# Side-chain edits in a minibinder against a group 1 truncated hemoglobin

The target was a group 1 truncated hemoglobin from Alphaproteobacteria.

Target sequence: MSLYDAVGGDAAVNAAVDLFYEKVLADPILIPFFEGVNMDGQSAKQKAFFTTIFKGDTAGADAYMRRAHKGLVDNKGLSDPHFNAVAGHLQATLQELEVPADLITQIMGAAAGLKNAVLNR

Starting sequence of the 66-residue minibinder: ERELTREEFKELLEKEQEKFLKEETSPEDREFDKLIYRTFREMGEKTPEKDLRKLLKAYQDKLNRI

The structures and binding outcomes described here were computed predictions, with no experimental measurements behind them.

## The C-terminal tail and helix 3

In the first round, editing binder Arg65 to Phe raised predicted binding sharply. The arginine, in the C-terminal tail, had only grazed target Tyr21, Gln42, His69 and Leu72, whereas the phenylalanine settled against target Lys45, Gln46, Phe49, Met65 and His69. This partly nonpolar pocket probably suited a neutral ring better than a positive charge. Although binder Ile66 lost a backbone hydrogen bond to target His69, the variant became the parent sequence.

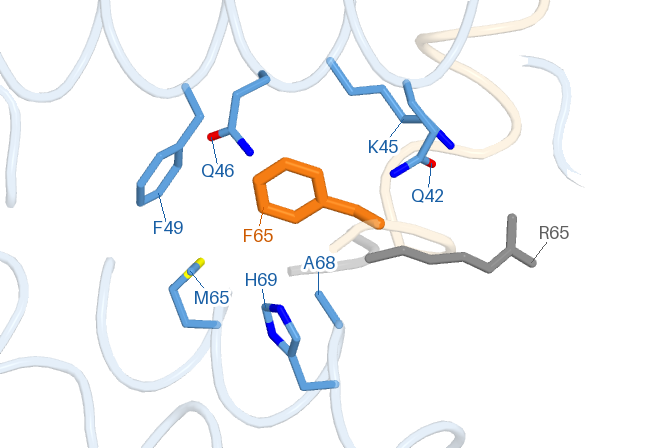
Binder Arg65 (gray) to Phe (orange), with target residues including Lys45, Phe49, Met65 and His69 in blue. Dashes in these pictures mark polar contacts in a single prediction; some don't hold up in repeat predictions, and the text doesn't count them.

The effect of editing Ala58 to Thr, in binder helix 3, was predicted to be strongly negative. The alanine had lightly touched target Gly41, Ala44 and Lys45. The variant could not be placed reliably on the target, so its contacts were unknown, though a branched side chain may have been too bulky for the gap. Alanine was retained.

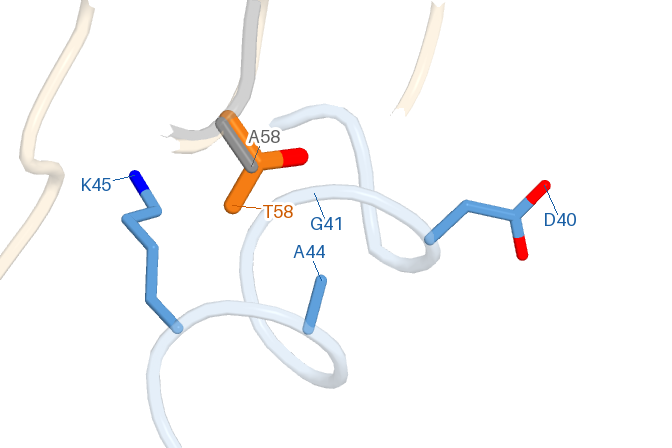
Binder Ala58 to Thr, with the variant overlaid on the parent pose beside target Asp40, Gly41, Ala44 and Lys45.

## The entrance to helix 2

Editing Ser26 to Asp, in the loop before binder helix 2, was a probable improvement and was carried forward. The serine had no consistent target partner, and the aspartate only brushed target Ala63. Elsewhere, binder Asp29 gained contact with target Ala63, and binder Ile36 with target Phe49 and Tyr64. Aspartate often stabilizes the start of a helix, so the benefit may have been indirect.

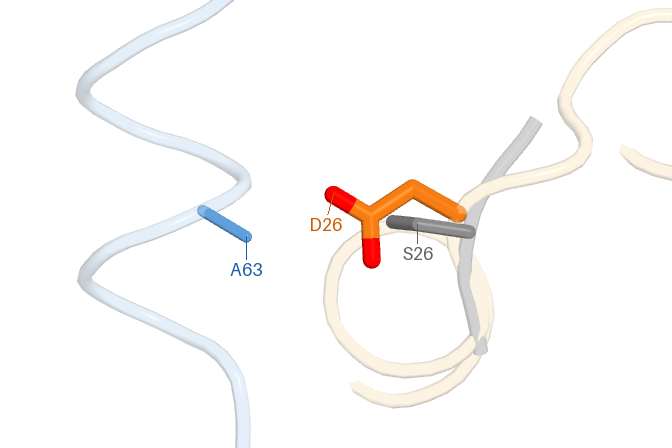
Binder Ser26 to Asp, shown with target Ala63.

Changing Asp29 to Val in helix 2 probably left the binder holding the target more tightly. Valine kept the contact with target Ala63 but gave up the salt bridge to target Arg67, which paired with binder Glu24 instead. Binder Glu28 and Leu35 gained contacts, while Phe20, Ala58 and Leu63 lost some. A nonpolar neighbor for target Ala63, with the salt bridge supplied from elsewhere, may have been the better arrangement. Val29 joined the parent sequence.

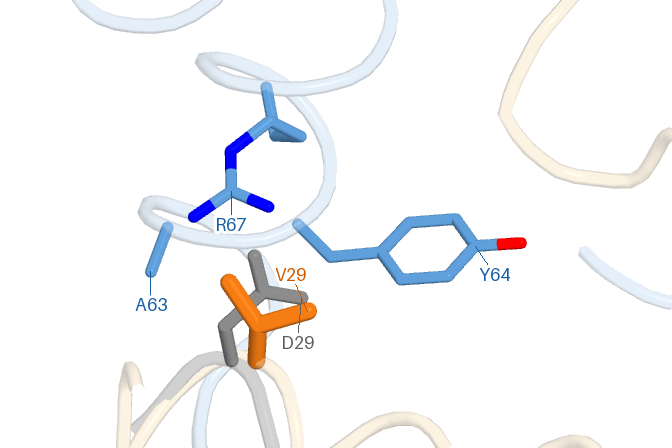
Binder Asp29 to Val, shown with target Ala63, Tyr64 and Arg67.

With binder Glu28 edited to His, modelled binding stayed about level, and the parent sequence was unchanged. The glutamate had rested against target Ala63, while the histidine skimmed target Gly60 and Ala63. The negative charge at this position therefore seemed dispensable.

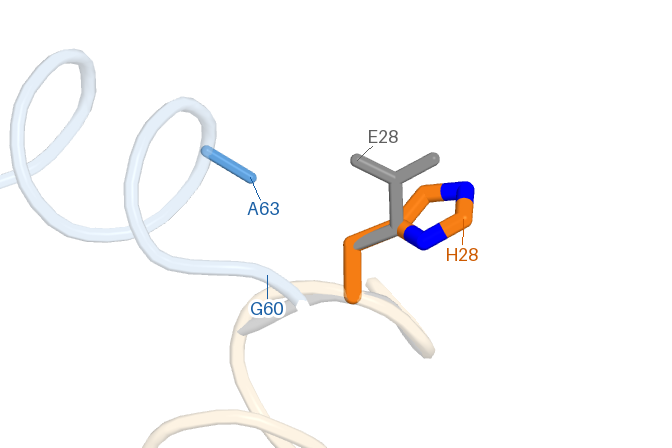
Binder Glu28 to His, shown with target Gly60 and Ala63.

## The target-facing side of helix 2

The next round took binder Ile36 to Val, and the computed effect on binding was negative. Isoleucine had reached target Ala48, Phe49 and Tyr64, of which the shorter valine retained only Tyr64. Binder Leu35 also lost touch with target Ala59. Removing a methylene group probably left this hydrophobic patch underfilled, and the edit was discarded.

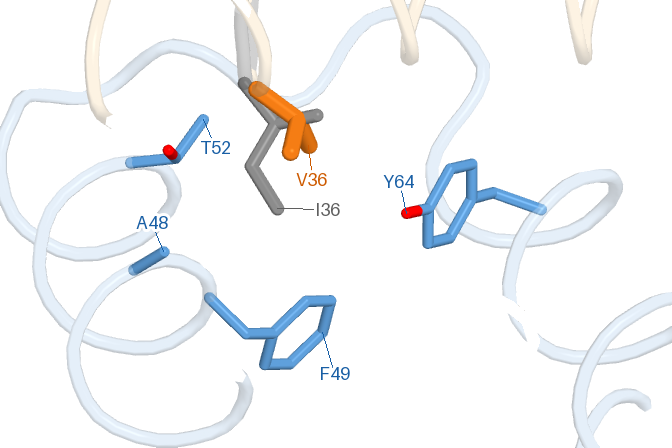
Binder Ile36 to Val, shown with target Ala48, Phe49, Thr52 and Tyr64.

Editing binder Thr39 to Ile brought a large predicted impairment and was not kept. Both side chains lay against target Ala48 and Thr51, but only threonine could form the hydrogen bond to target Thr52. Binder Phe32 also lost contact with target Ile53 and Thr58. The missing hydroxyl was a likely cause, although the extra bulk may have contributed by displacing the helix.

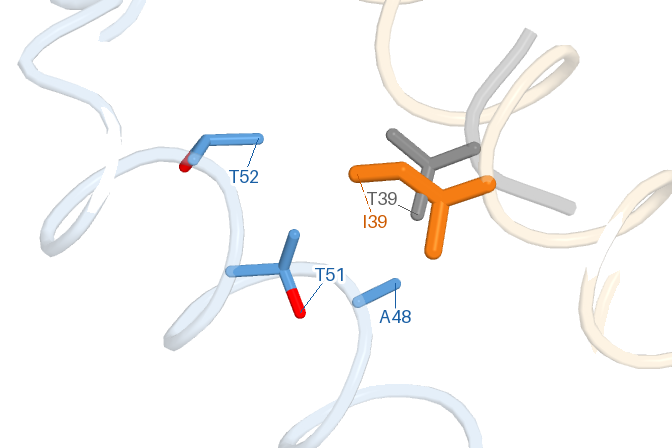
Binder Thr39 to Ile, shown with target Ala48, Thr51 and Thr52.

Changing Lys46 to Arg probably left the binder attached about as tightly as before. Arginine preserved the salt bridge to target Asp10 and added some packing against that residue. Either positive side chain appeared able to serve this acidic partner, and lysine remained in the parent sequence.

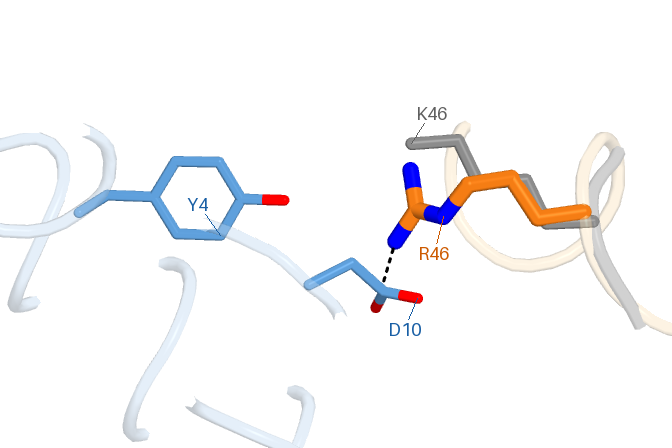
Binder Lys46 to Arg, shown with target Tyr4 and Asp10.

When binder Glu28 was edited to Phe, predicted binding dropped steeply. The glutamate had lain against target Ala63, but in a shifted pose the new ring met target Thr52, Ile53, Ala59, Gly60, Ala61 and Tyr64, the pocket that had housed binder Phe32. That residue lost target Thr52 and gained Ala48, while binder Val29 and Glu31 lost their contacts. A rival ring apparently pulled the helix out of register, so Glu28 stayed.

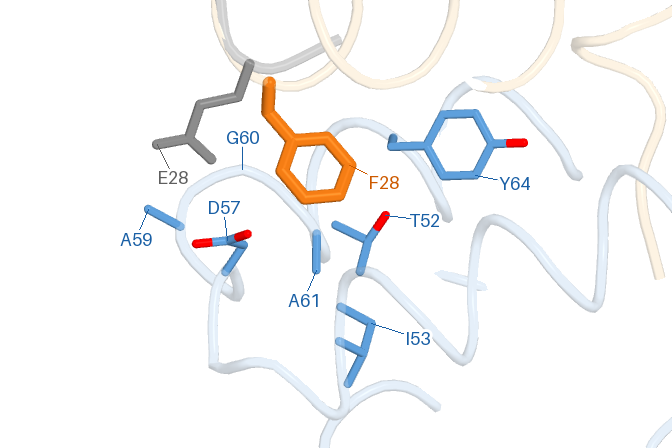
Binder Glu28 to Phe, with the parent binder overlaid on the new pose near target Thr52, Ile53, Ala59 and Tyr64.

The expected effect of editing binder Phe32 to Val was strongly negative. The ring had been enclosed by target Phe49, Thr52, Ile53, Tyr64 and the stretch from Thr58 to Ala61. Valine reached only target Gly60 and Tyr64, and binder Glu31 and Leu35 lost their hold on the adjacent target loop. Phenylalanine, which seemed to anchor this part of the helix by filling the pocket, was retained.

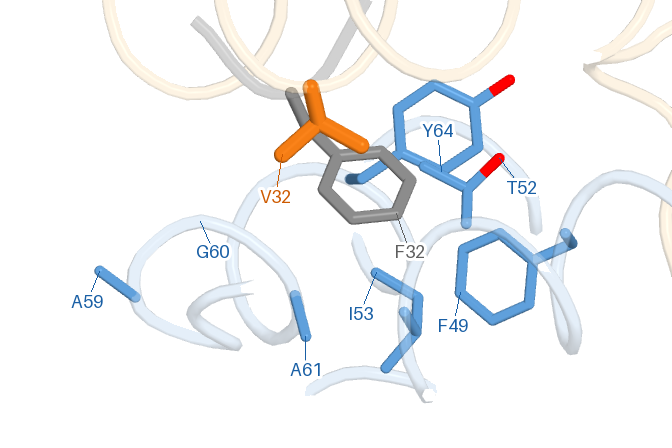
Binder Phe32 to Val, shown with target residues including Phe49, Ile53, Gly60 and Tyr64.

Editing binder Leu35 to Tyr was a probable wash and was not adopted. Tyrosine kept the leucine's contacts with target Asp57 and Ala59 and added Thr52. Meanwhile, binder Ile36 exchanged target Ala48 and Phe49 for Thr52, so the gains and losses may have cancelled.

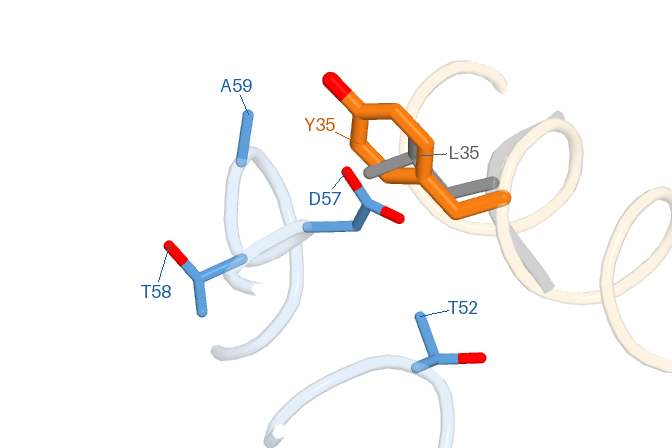
Binder Leu35 to Tyr, shown with target Thr52, Asp57, Thr58 and Ala59.

Trimming Glu31 to Ala probably left the binder's affinity much as it was. Contact with target Ala59 dwindled to a light touch, which suggested that the long acidic side chain had contributed little. The parent sequence stood.

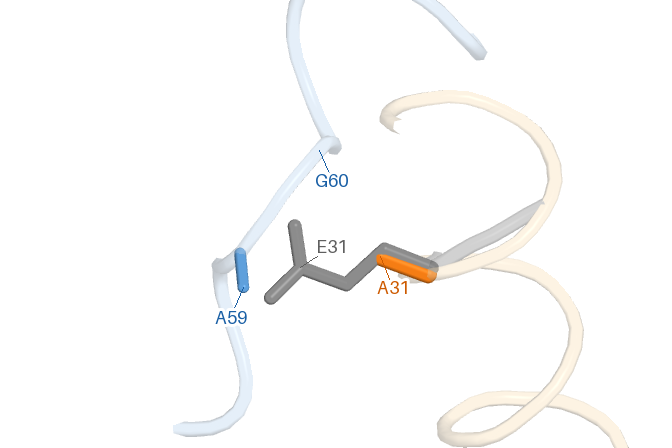
Binder Glu31 to Ala, shown with target Ala59 and Gly60.

In the round that took binder Glu31 to Lys, computed binding again held level. Lysine leaned on target Ala59 as glutamate had, and no other contacts changed. With negative, neutral and positive residues faring alike, the position appeared indifferent to charge, and glutamate was left in place.

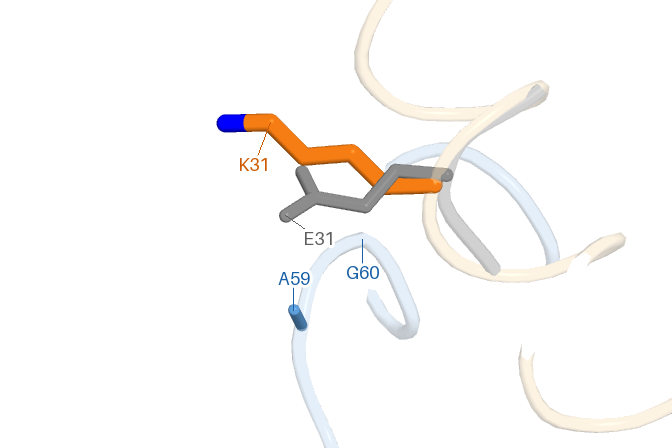
Binder Glu31 to Lys, shown with target Ala59 and Gly60.

## The tail pockets and the surface around target Lys45

The effect of editing the binder's terminal Ile66 to Val was predicted to be neutral. Isoleucine had contacted target Phe33, Phe34 and Leu72 and made a backbone hydrogen bond to target Tyr21. Valine lost that bond and the Phe33 contact but picked up target Gln42. A smaller hydrophobic residue seemed sufficient, though the edit was not carried forward.

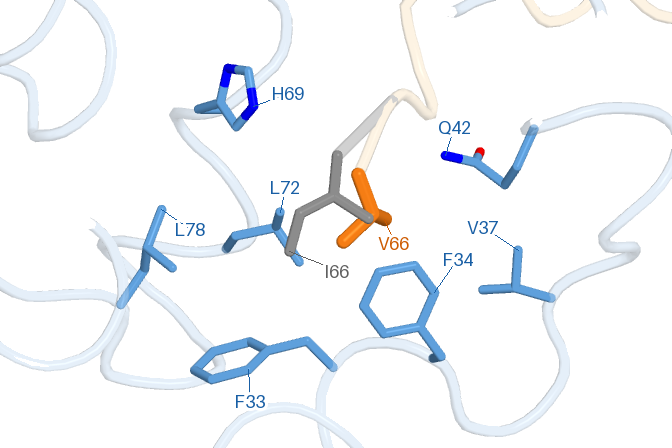
Binder Ile66 to Val, shown with target residues including Phe33, Phe34, Gln42 and Leu72.

Enlarging binder Ile66 to Trp amounted to a probable tie with the parent sequence. Tryptophan kept the isoleucine's partners, extended to target His69, Leu78 and Val86, and added a backbone hydrogen bond to target Gln42. The contacts did not explain why this broader footprint brought no advantage. Isoleucine stayed.

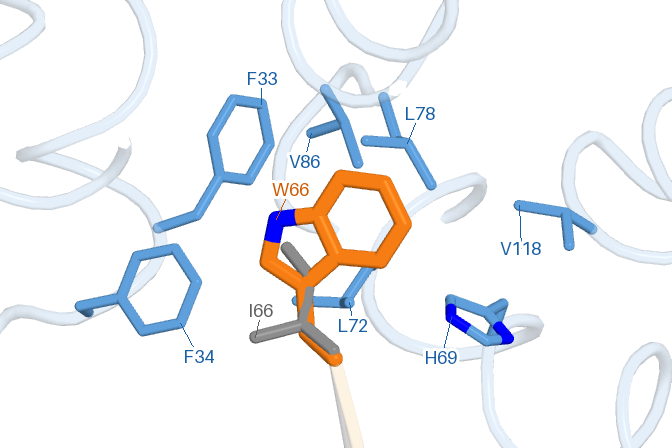
Binder Ile66 to Trp, shown with target residues including Phe33, Phe34, His69, Leu78 and Val86.

Changing Ile36 to Tyr probably left the binder holding the target just as tightly, and the edit was set aside. Tyrosine maintained the contacts with target Ala48, Phe49 and Tyr64 and formed a hydrogen bond to the backbone of target Lys45, while binder Phe32 lost target Thr58. Taken with the valine variant, this suggested that reach across the patch mattered more than exact shape.

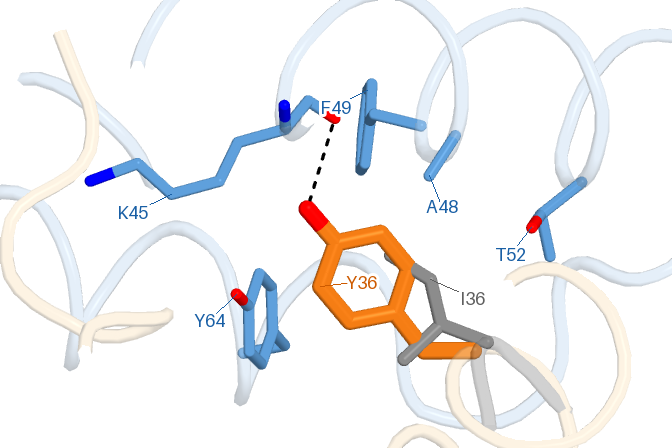
Binder Ile36 to Tyr, shown with target Lys45, Ala48, Phe49, Thr52 and Tyr64.

With binder Ala58 edited to Leu, modelled binding fell far below that of the parent sequence. Leucine pressed against target Gly41 and Lys45, which alanine had only grazed. In helix 2, however, binder Glu31 and Leu35 lost target Ala59, and binder Ile36 lost target Ala48. Since threonine had also fared badly, larger side chains here probably wedged the proteins apart, and alanine was kept.

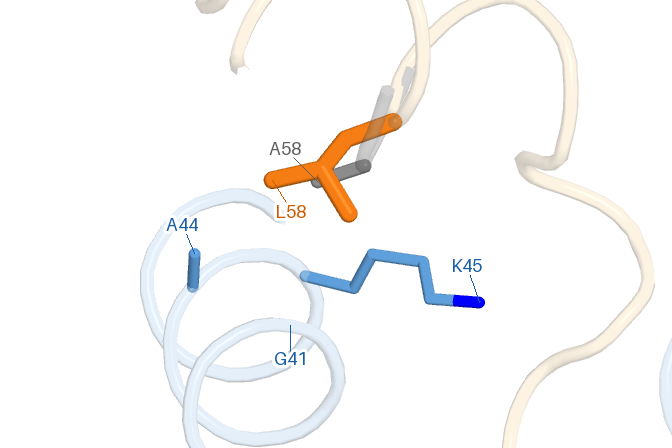
Binder Ala58 to Leu, shown with target Gly41, Ala44 and Lys45.

The computed effect of editing binder Phe65 to Leu was neutral, so phenylalanine remained. Leucine still nestled among target Lys45, Gln46, Phe49 and Met65, and traded the ring's packing against target Ala68 and His69 for a backbone hydrogen bond to His69. Alongside the original arginine, this implied a preference for hydrophobic bulk, whether aromatic or not.

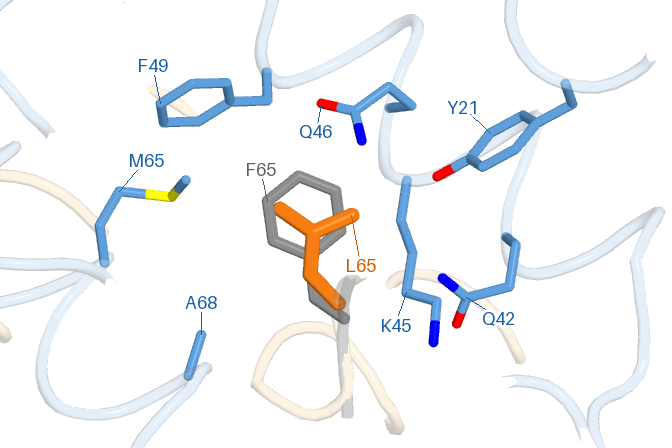
Binder Phe65 to Leu, shown with target residues including Lys45, Gln46, Phe49 and Met65.

## The interface as a whole

The highest-ranked design combined Arg65 to Phe, Ser26 to Asp and Asp29 to Val. It was predicted to bind far better than the starting sequence, and its interface was modelled with confidence.

Final sequence: ERELTREEFKELLEKEQEKFLKEETDPEVREFDKLIYRTFREMGEKTPEKDLRKLLKAYQDKLNFI

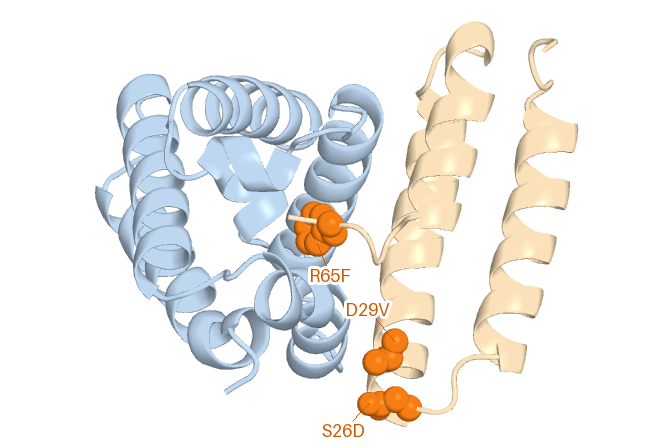
The final complex, with the target in pale blue, the binder in pale orange and the side chains that differ from the start as orange spheres.

The predictions favored a binder anchored through both helix 2 and the tail. Helix 2 did best with Phe32 filling the pocket lined by target Phe49, Ile53 and Tyr64, with isoleucine or tyrosine at position 36 spanning target Ala48, Phe49 and Tyr64, and with Thr39 hydrogen-bonded to target Thr52. The tail called for a sizeable hydrophobic residue at position 65, either phenylalanine or leucine, and helix 3 for a small alanine at position 58. Binder Asp26 and Val29 gave further predicted gains.

Around this core, binder Glu24, Glu42, Lys46 and Lys54 formed salt bridges with target Arg67, Lys55, Asp10 and Asp40, respectively, although their individual worth was not tested. Binder positions 31, 35, 46 and 66 tolerated the alternatives tried, and extra contacts there brought no clear benefit. The predictions argued against shrinking binder residue 32 or 36, enlarging residue 58, replacing Thr39 with a bulkier nonpolar residue, placing arginine at 65, or putting a phenylalanine at 28, where it could compete for the pocket of Phe32.